A tyrosine on one strand of CutA, a periplasmic divalent cation tolerance protein from Sphingomonadales, sat beside a phenylalanine at the site used by this 67-residue minibinder. The site also took in several loops and part of a helix. All structures were computed, and each verdict on binding came from a prediction of the interface, never from a measurement.

Target sequence: MGRTCAGTARVSDNGAALIWCPFPDVESAKAAAQVLLEERLVACANIAPAMTSVFRYKDKVQSATEAGALFKTTGALLDAAIERLAALHPYDTPAISGWHADSAPQTTVGWLHDETVGGD

Starting binder: GPSNLPPMSEEELRRFLEDFHDNHGKLHGAKPKVPFMEQMEELGFSPEQAEEAFKLYLEFARRRKAQ

This is the structural model for those sequences.
Amino acid sequence: MGRTCAGTARVSDNGAALIWCPFPDVESAKAAAQVLLEERLVACANIAPAMTSVFRYKDKVQSATEAGALFKTTGALLDAAIERLAALHPYDTPAISGWHADSAPQTTVGWLHDETVGGD
Amino acid sequence: GPSNLPPMSEEELRRFLEDFHDNHGKLHGAKPKVPFMEQMEELGFSPEQAEEAFKLYLEFARRRKAQ
Repeated sequence: MGRTCAGTARVSDNGAALIWCPFPDVESAKAAAQVLLEERLVACANIAPAMTSVFRYKDKVQSATEAGALFKTTGALLDAAIERLAALHPYDTPAISGWHADSAPQTTVGWLHDETVGGD
Repeated sequence: GPSNLPPMSEEELRRFLEDFHDNHGKLHGAKPKVPFMEQMEELGFSPEQAEEAFKLYLEFARRRKAQ
């Protein structure tokens, strides 16, 4: 658990973390966000309602229209939020990426902790 | 013609969606949409009908994950 700051604490556990994930549509992104927020695994979600996803399938470049969601949480909750998101997502193998922010305003970090489980 | 839904009953559609999910549901990200739209075209669905069918597929997949 990355709550201990002294000595061995990872800087990333005490800071902001982000998760990016495409969804087939806005409705599915909002549904996943609803659950993550209710369970206090994320502090918010920003949903981009339309984007073009471009990828290779059977040696051809293909595209699809999707929604994208950016979830914001704490470094300590990043892995748990990703695991829960994968379970909620309509795809069996969703393209989830998560990372720790290198920096964020202290007020932003405080807000993330206030809105999530384990927020001191 | 082939664009008419009477040749595919509700039960036939459900069986199609189950088979599709078993064979393609684990493709990464948006990839399942590609073979889905291809198979709908082969069955005579218009692009608009295929998009509606894909919405039904997403609901089907979501319900199975919720079990």

The starting design was the first baseline. Its second helix lay against target Phe55 and Tyr57, the preceding loop ran along target Thr93, and its third helix reached target Pro24 and Tyr91. Every replacement below was made in the binder.

The first step changed glycine 29 to lysine and valine 34 to tyrosine. The loop glycine had shared a backbone hydrogen bond with target Thr93, and the valine had packed on target Phe55, Tyr57 and Gln62. The variant seemed, by prediction, to bind less strongly than the baseline. No reliable pose emerged, and either larger side chain could have crowded the interface.

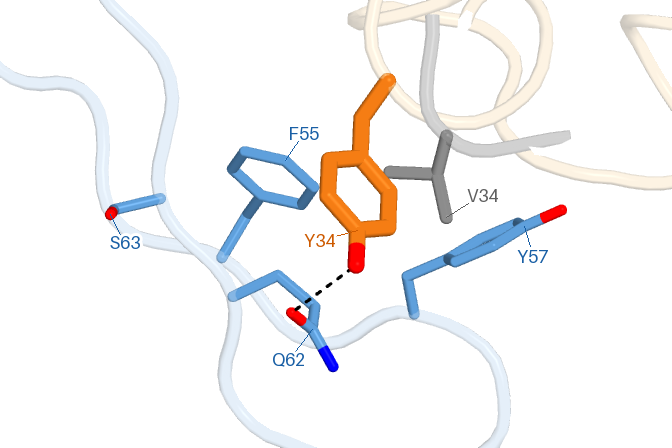
Valine 34 to tyrosine near target Phe55, Tyr57 and Gln62, with the old side chain gray, the new one orange and target residues blue. Here and below, any dashes link polar atoms that lie close in one sampled model; the text goes by what most predictions agree on, which may be fewer bonds.

Next came lysine 31 to arginine, where the second helix rested on target Phe55 and Tyr57. Relative to the baseline, predicted binding was worse. The complex could not be placed with confidence, leaving no contacts to explain why so conservative a replacement hurt.

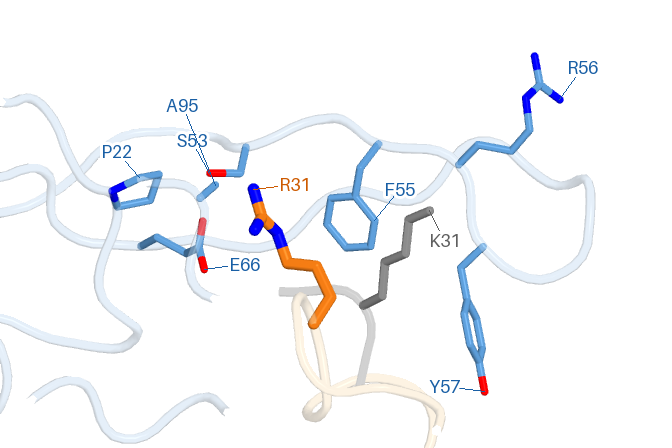
Lysine 31 to arginine beside target Phe55, Arg56 and Tyr57.

Step 3 changed proline 35 to alanine, in the same helix and against target Tyr57. With this replacement the target was expected to be held more tightly, and the variant became the baseline. Alanine kept the contact. Binder Pro32 now reached target Tyr91, and binder Lys33 hydrogen-bonded to the backbone of target Pro24 and Thr65, although binder Val34 left target Gln62. Alanine has the backbone NH that proline lacks, which may have let the helix settle better.

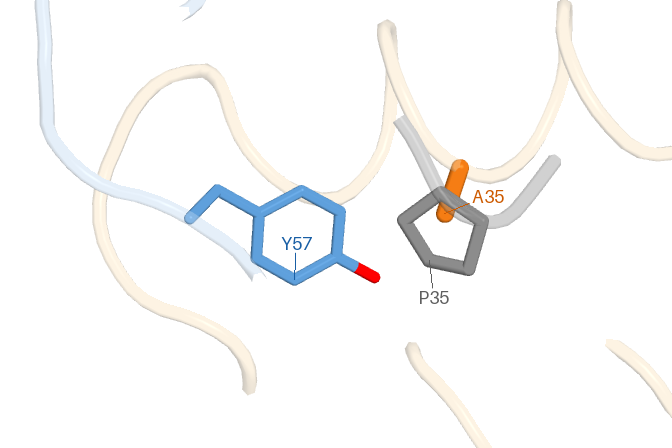
Proline 35 to alanine next to target Tyr57.

Step 4 paired lysine 31 to valine with glutamate 38 to phenylalanine. The lysine had covered target Phe55 and Tyr57, and the glutamate had formed a salt bridge with target Lys58. Modeling suggested that the binder lost affinity. In a shifted pose, the valine only grazed target Tyr91, while the phenylalanine lay on target Tyr57, Lys58, Lys60 and Gln62. That new packing apparently did not repay the lost charge pair and the weakened grip of the binder loop on target Thr93.

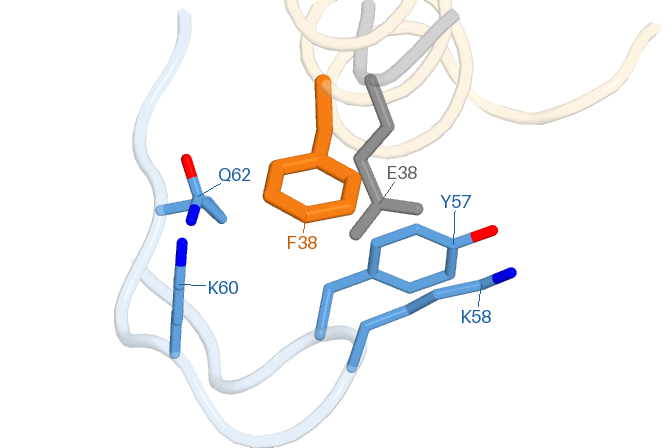
Glutamate 38 to phenylalanine near target Tyr57, Lys58, Lys60 and Gln62, with the old binder laid onto the new pose.

Step 5 made leucine 27 to phenylalanine and lysine 33 to glutamate. The loop leucine had touched target Tyr57 and bonded through its backbone to target Thr93; the lysine had bonded to the backbone of target Pro24 and Thr65. Engineered into the baseline, the pair loosened predicted binding. Phenylalanine kept the packing but not the hydrogen bond. Glutamate lost both of its predecessor's bonds and sat near target Glu66, where repulsion was a plausible cost.

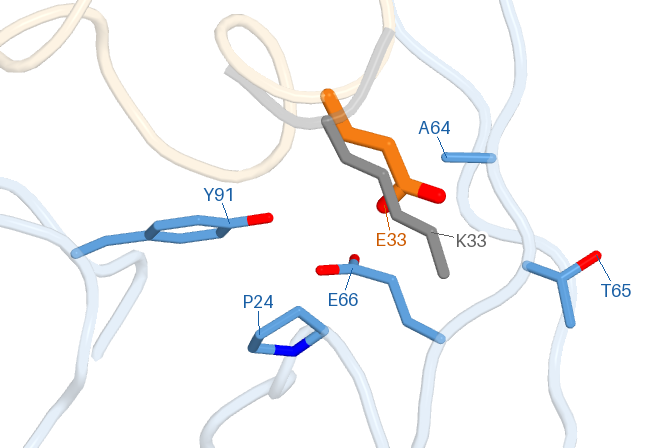
Lysine 33 to glutamate near target Pro24, Thr65 and Glu66.

Alanine 35 to serine and leucine 58 to histidine followed. The alanine had met target Tyr57, and the third-helix leucine had packed on target Pro24 and Pro90. This variant seemed to bind far less strongly, and the prediction gave no dependable pose. Both replacements put polar groups against rings, which may have spoiled hydrophobic packing.

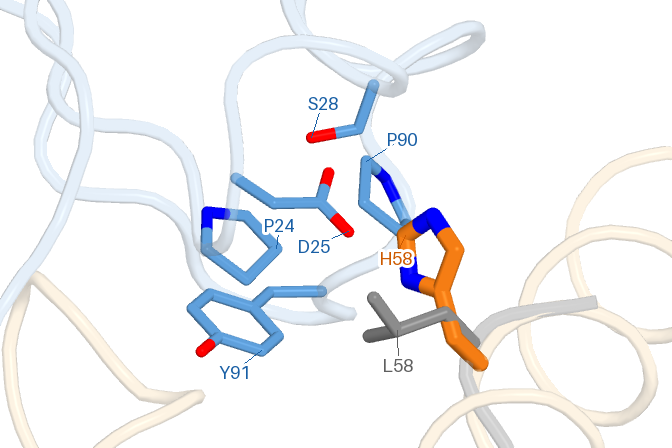
Leucine 58 to histidine near target Pro24 and Pro90, with the variant laid onto the earlier pose.

Step 7 combined alanine 30 to valine, lysine 31 to asparagine, alanine 61 to glycine and arginine 62 to phenylalanine. The first two had packed on target Phe55, with Glu66 and Tyr57 as their respective other partners; the latter two had brushed target Pro90 and Leu88. Relative to the baseline, computed binding was much worse. The pose was uncertain and no single cause could be identified, though valine, asparagine and glycine all favor helices less than the residues they displaced.

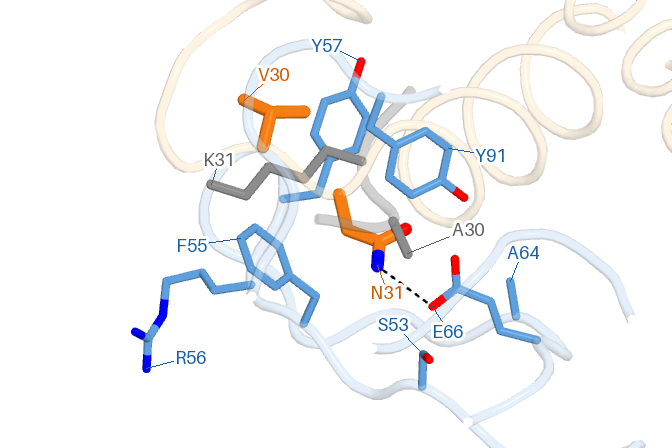
Lysine 31 to asparagine and alanine 30 to valine around target Phe55, Tyr57 and Glu66.

Step 8 changed phenylalanine 54 to valine and lysine 65 to tyrosine, both in the third helix. The phenylalanine had rested on target Pro24. The lysine had packed on target Ala87 and hydrogen-bonded to the backbone of target Ala86, His89 and Tyr91. Were the pair adopted, the target would be expected to be held far more weakly. No trustworthy pose was found. A lysine amine can serve several carbonyls at a helix end, a role tyrosine probably could not fill, and valine offered less surface than the ring.

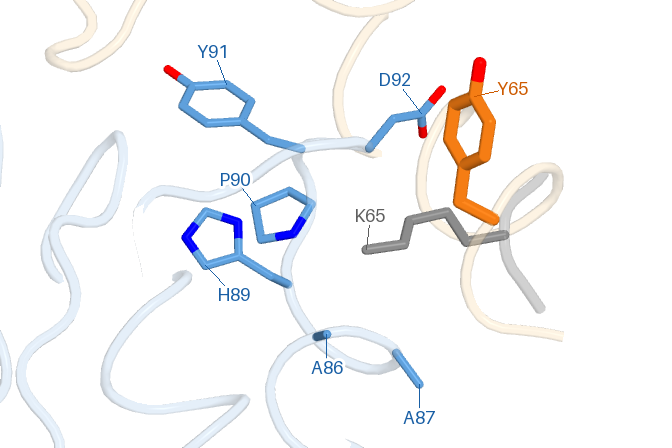
Lysine 65 to tyrosine near target Ala86, His89 and Tyr91, with the variant laid onto the earlier pose.

Step 9 changed only phenylalanine 54 to serine, again at the contact with target Pro24. Modeling suggested a large loss of affinity. Serine made no lasting contact, and binder Pro32 came away from target Tyr91. The phenyl ring therefore seemed to support neighboring packing as well as its own.

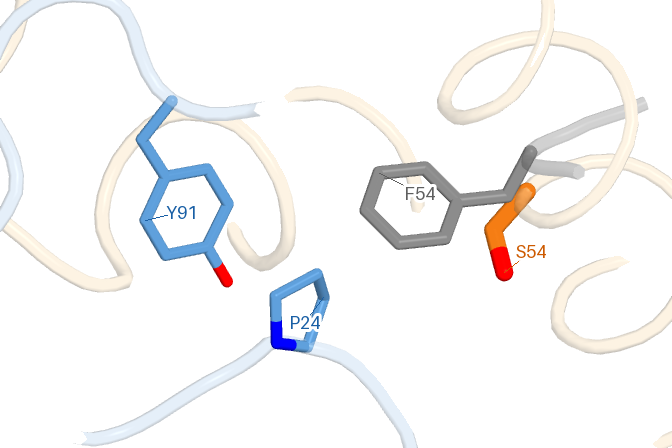
Phenylalanine 54 to serine near target Pro24 and Tyr91.

Step 10 joined lysine 26 to arginine with alanine 61 to valine. The loop lysine had bonded through its backbone to target Thr93, and the alanine had just reached target Pro90. Introduced together, they weakened computed binding. Arginine kept the bond and valine packed more fully on the proline, while binder Lys65 lost touch with target Ala87. These small changes did not clearly explain the decline.

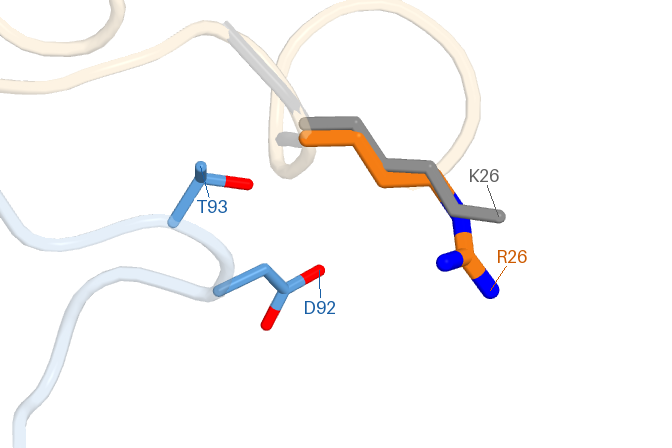
Lysine 26 to arginine beside target Asp92 and Thr93.

Proline 32 to valine and lysine 33 to glutamine came next. The proline had packed on target Tyr91, and the lysine had bonded to the backbone of target Pro24 and Thr65. The variant seemed to bind more strongly in the prediction and was carried forward as the baseline. Valine kept its partner, glutamine only skimmed target Ala64, Thr65, Glu66 and Tyr91, and binder Phe54 gained packing on target Tyr91. Closer hydrophobic contact there may have outweighed the lost hydrogen bonds, but neither replacement was tested alone.

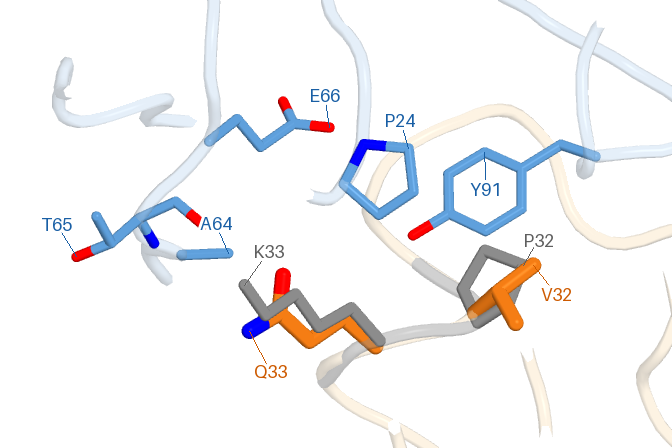
Lysine 33 to glutamine and proline 32 to valine near target Pro24, Thr65 and Tyr91.

Step 12 made alanine 30 to tryptophan, glutamate 38 to alanine, phenylalanine 54 to tyrosine and leucine 58 to aspartate. Their target partners had been, in order, Phe55 and Glu66, Lys58, Pro24 and Tyr91, and Pro24 and Pro90. Against the baseline, predicted binding was far worse, with no credible pose. Bulk in a snug spot, a deleted salt bridge and polar groups on a hydrophobic patch were all possible causes.

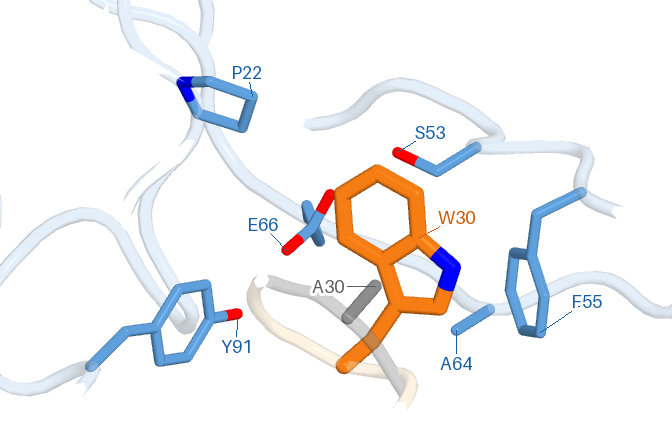
Alanine 30 to tryptophan near target Phe55, Glu66 and Tyr91.

Step 13 brought leucine 5 to isoleucine, histidine 21 to tyrosine, lysine 31 to glutamate and glutamate 42 to lysine. The first-helix histidine had grazed target Asp92, the lysine had lain on target Phe55 and Tyr57, and the other two had made no stable contact. With this set, the target was expected to be held more weakly. Tyrosine packed on and hydrogen-bonded to target Asp92, and glutamate still touched both rings. The contacts left the loss unexplained, though a carboxylate may suit aromatic faces less well than a cation.

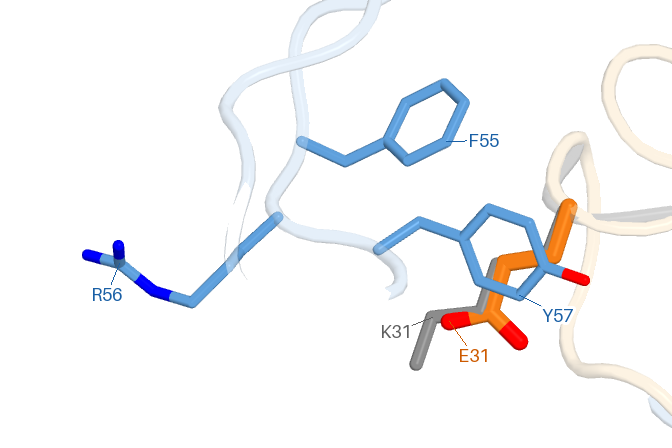
Lysine 31 to glutamate beside target Phe55, Arg56 and Tyr57.

Step 14 comprised leucine 13 to methionine, histidine 28 to proline, lysine 31 to arginine and proline 47 to glutamate. The loop histidine had packed on target Thr93 and Ala95, and the lysine on target Phe55 and Tyr57; the others had no regular partner. Modeling suggested that affinity was roughly retained, and the baseline stayed. Proline 28 kept only a faint contact with target Thr93, while arginine held both rings and bonded to the backbone of target Arg56. A loss and a gain may have canceled.

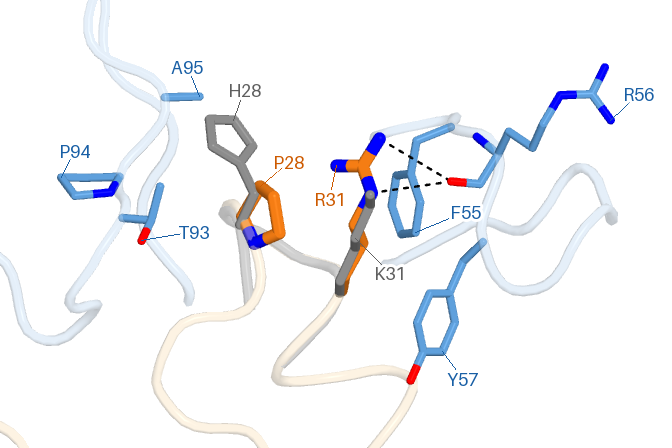
Lysine 31 to arginine and histidine 28 to proline near target Phe55, Tyr57 and Thr93.

Step 15 changed glutamine 33 to tyrosine, where contact with target Ala64, Thr65, Glu66 and Tyr91 had been light. Built into the baseline, it left predicted binding about the same and was not kept. Tyrosine packed on target Ala64 and binder Val34 regained target Gln62, but binder Phe54 left target Pro24, apparently an even trade.

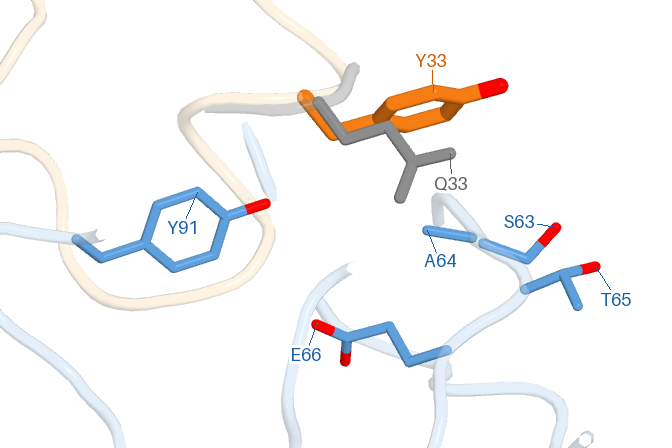
Glutamine 33 to tyrosine near target Ala64, Thr65 and Glu66.

Step 16 combined histidine 21 to tyrosine, histidine 24 to phenylalanine, lysine 31 to arginine and arginine 62 to leucine. Histidine 21 had brushed target Asp92 and the lysine had covered target Phe55 and Tyr57, while the other two had no consistent contact. The variant seemed, as modeled, to bind more strongly, and it became the baseline. Tyrosine again bonded to target Asp92 and arginine to the backbone of target Arg56. Phenylalanine grazed target Tyr57, and leucine packed on target Pro90. The benefit may have been shared, since the tyrosine and arginine had each appeared earlier without an overall gain.

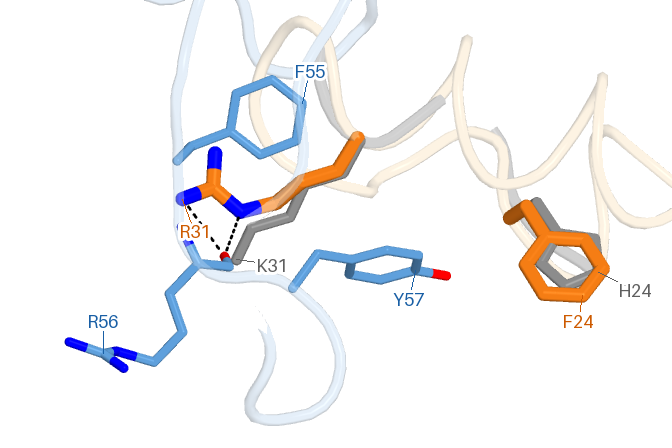
Lysine 31 to arginine and histidine 24 to phenylalanine near target Phe55, Arg56 and Tyr57.

Step 17 made lysine 26 to arginine, glycine 29 to glutamate, glutamine 33 to lysine and leucine 58 to proline. Lysine 26 had by now formed a salt bridge with target Asp92, and both it and the glycine had bonded to target Thr93. The glutamine had lightly touched the region of target Thr65, and the leucine had packed on target Pro24 and Pro90. Relative to the baseline, predicted binding was much worse. The salt bridge vanished, glutamate approached target Glu66, and the new lysine made only slight contact. Proline kept the leucine's partners but may have strained the third helix, where binder Phe54 lost target Tyr91.

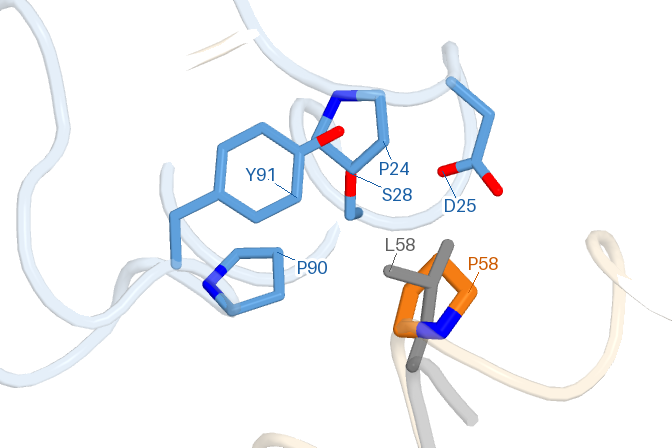
Leucine 58 to proline near target Pro24, Pro90 and Tyr91.

Step 18 changed aspartate 19 to serine and glutamate 59 to aspartate, in the first and third helices, neither in steady contact with the target. With both in place, the target was expected to be held about as tightly, and the baseline stood. The new residues also stayed clear of the target, which probably explained the indifference.

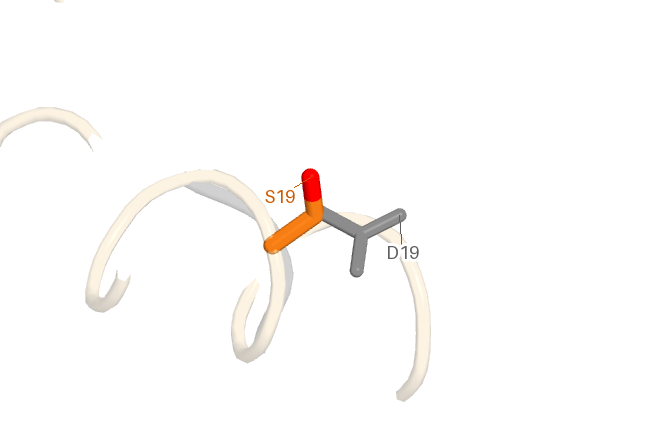
Aspartate 19 to serine, with no target residue close enough to be drawn.

The best design overall was that of step 16, which also carried the replacements from steps 3 and 11. It had a confidently modeled interface and was predicted to bind far better than the start.

Final binder: GPSNLPPMSEEELRRFLEDFYDNFGKLHGARVQVAFMEQMEELGFSPEQAEEAFKLYLEFALRRKAQ

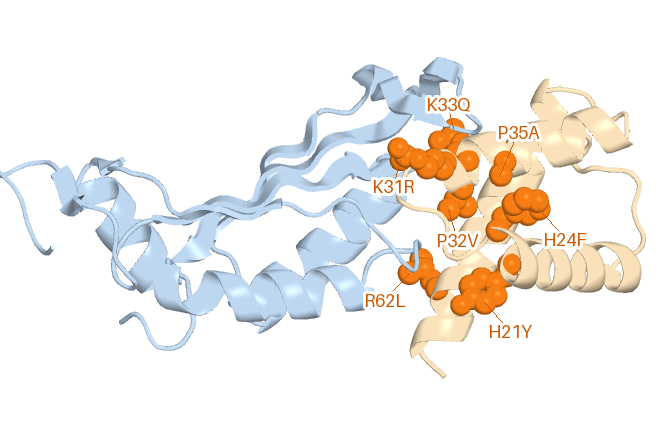
The whole final complex, with the target pale blue, the binder pale orange and side chains that differ from the start as orange spheres.

The predictions favored covering target Phe55 and Tyr57 with compact hydrophobic residues, binder Ala30, Val34 and Ala35, alongside Leu27 and a long cation at position 31. Arginine served there in later backgrounds, although it had hurt in the starting design. Target Pro24, Pro90 and Tyr91 were best matched by nonpolar side chains: binder Val32, Leu58, Leu62 and especially Phe54. The favored polar contacts were binder Tyr21 and Lys26 to target Asp92, the loop backbone at Lys26 and Gly29 to target Thr93, binder Glu38 to target Lys58, and binder Lys65 to the backbone of target Ala86, His89 and Tyr91.

The clearest changes to avoid were shrinking binder Phe54 to serine and keeping proline at position 35. On the weaker evidence of combined replacements, the predictions also disfavored bulk at binder positions 30 and 34, polar residues or proline at 58, the loss of binder Glu38 or Lys65, and acidic side chains near target Glu66.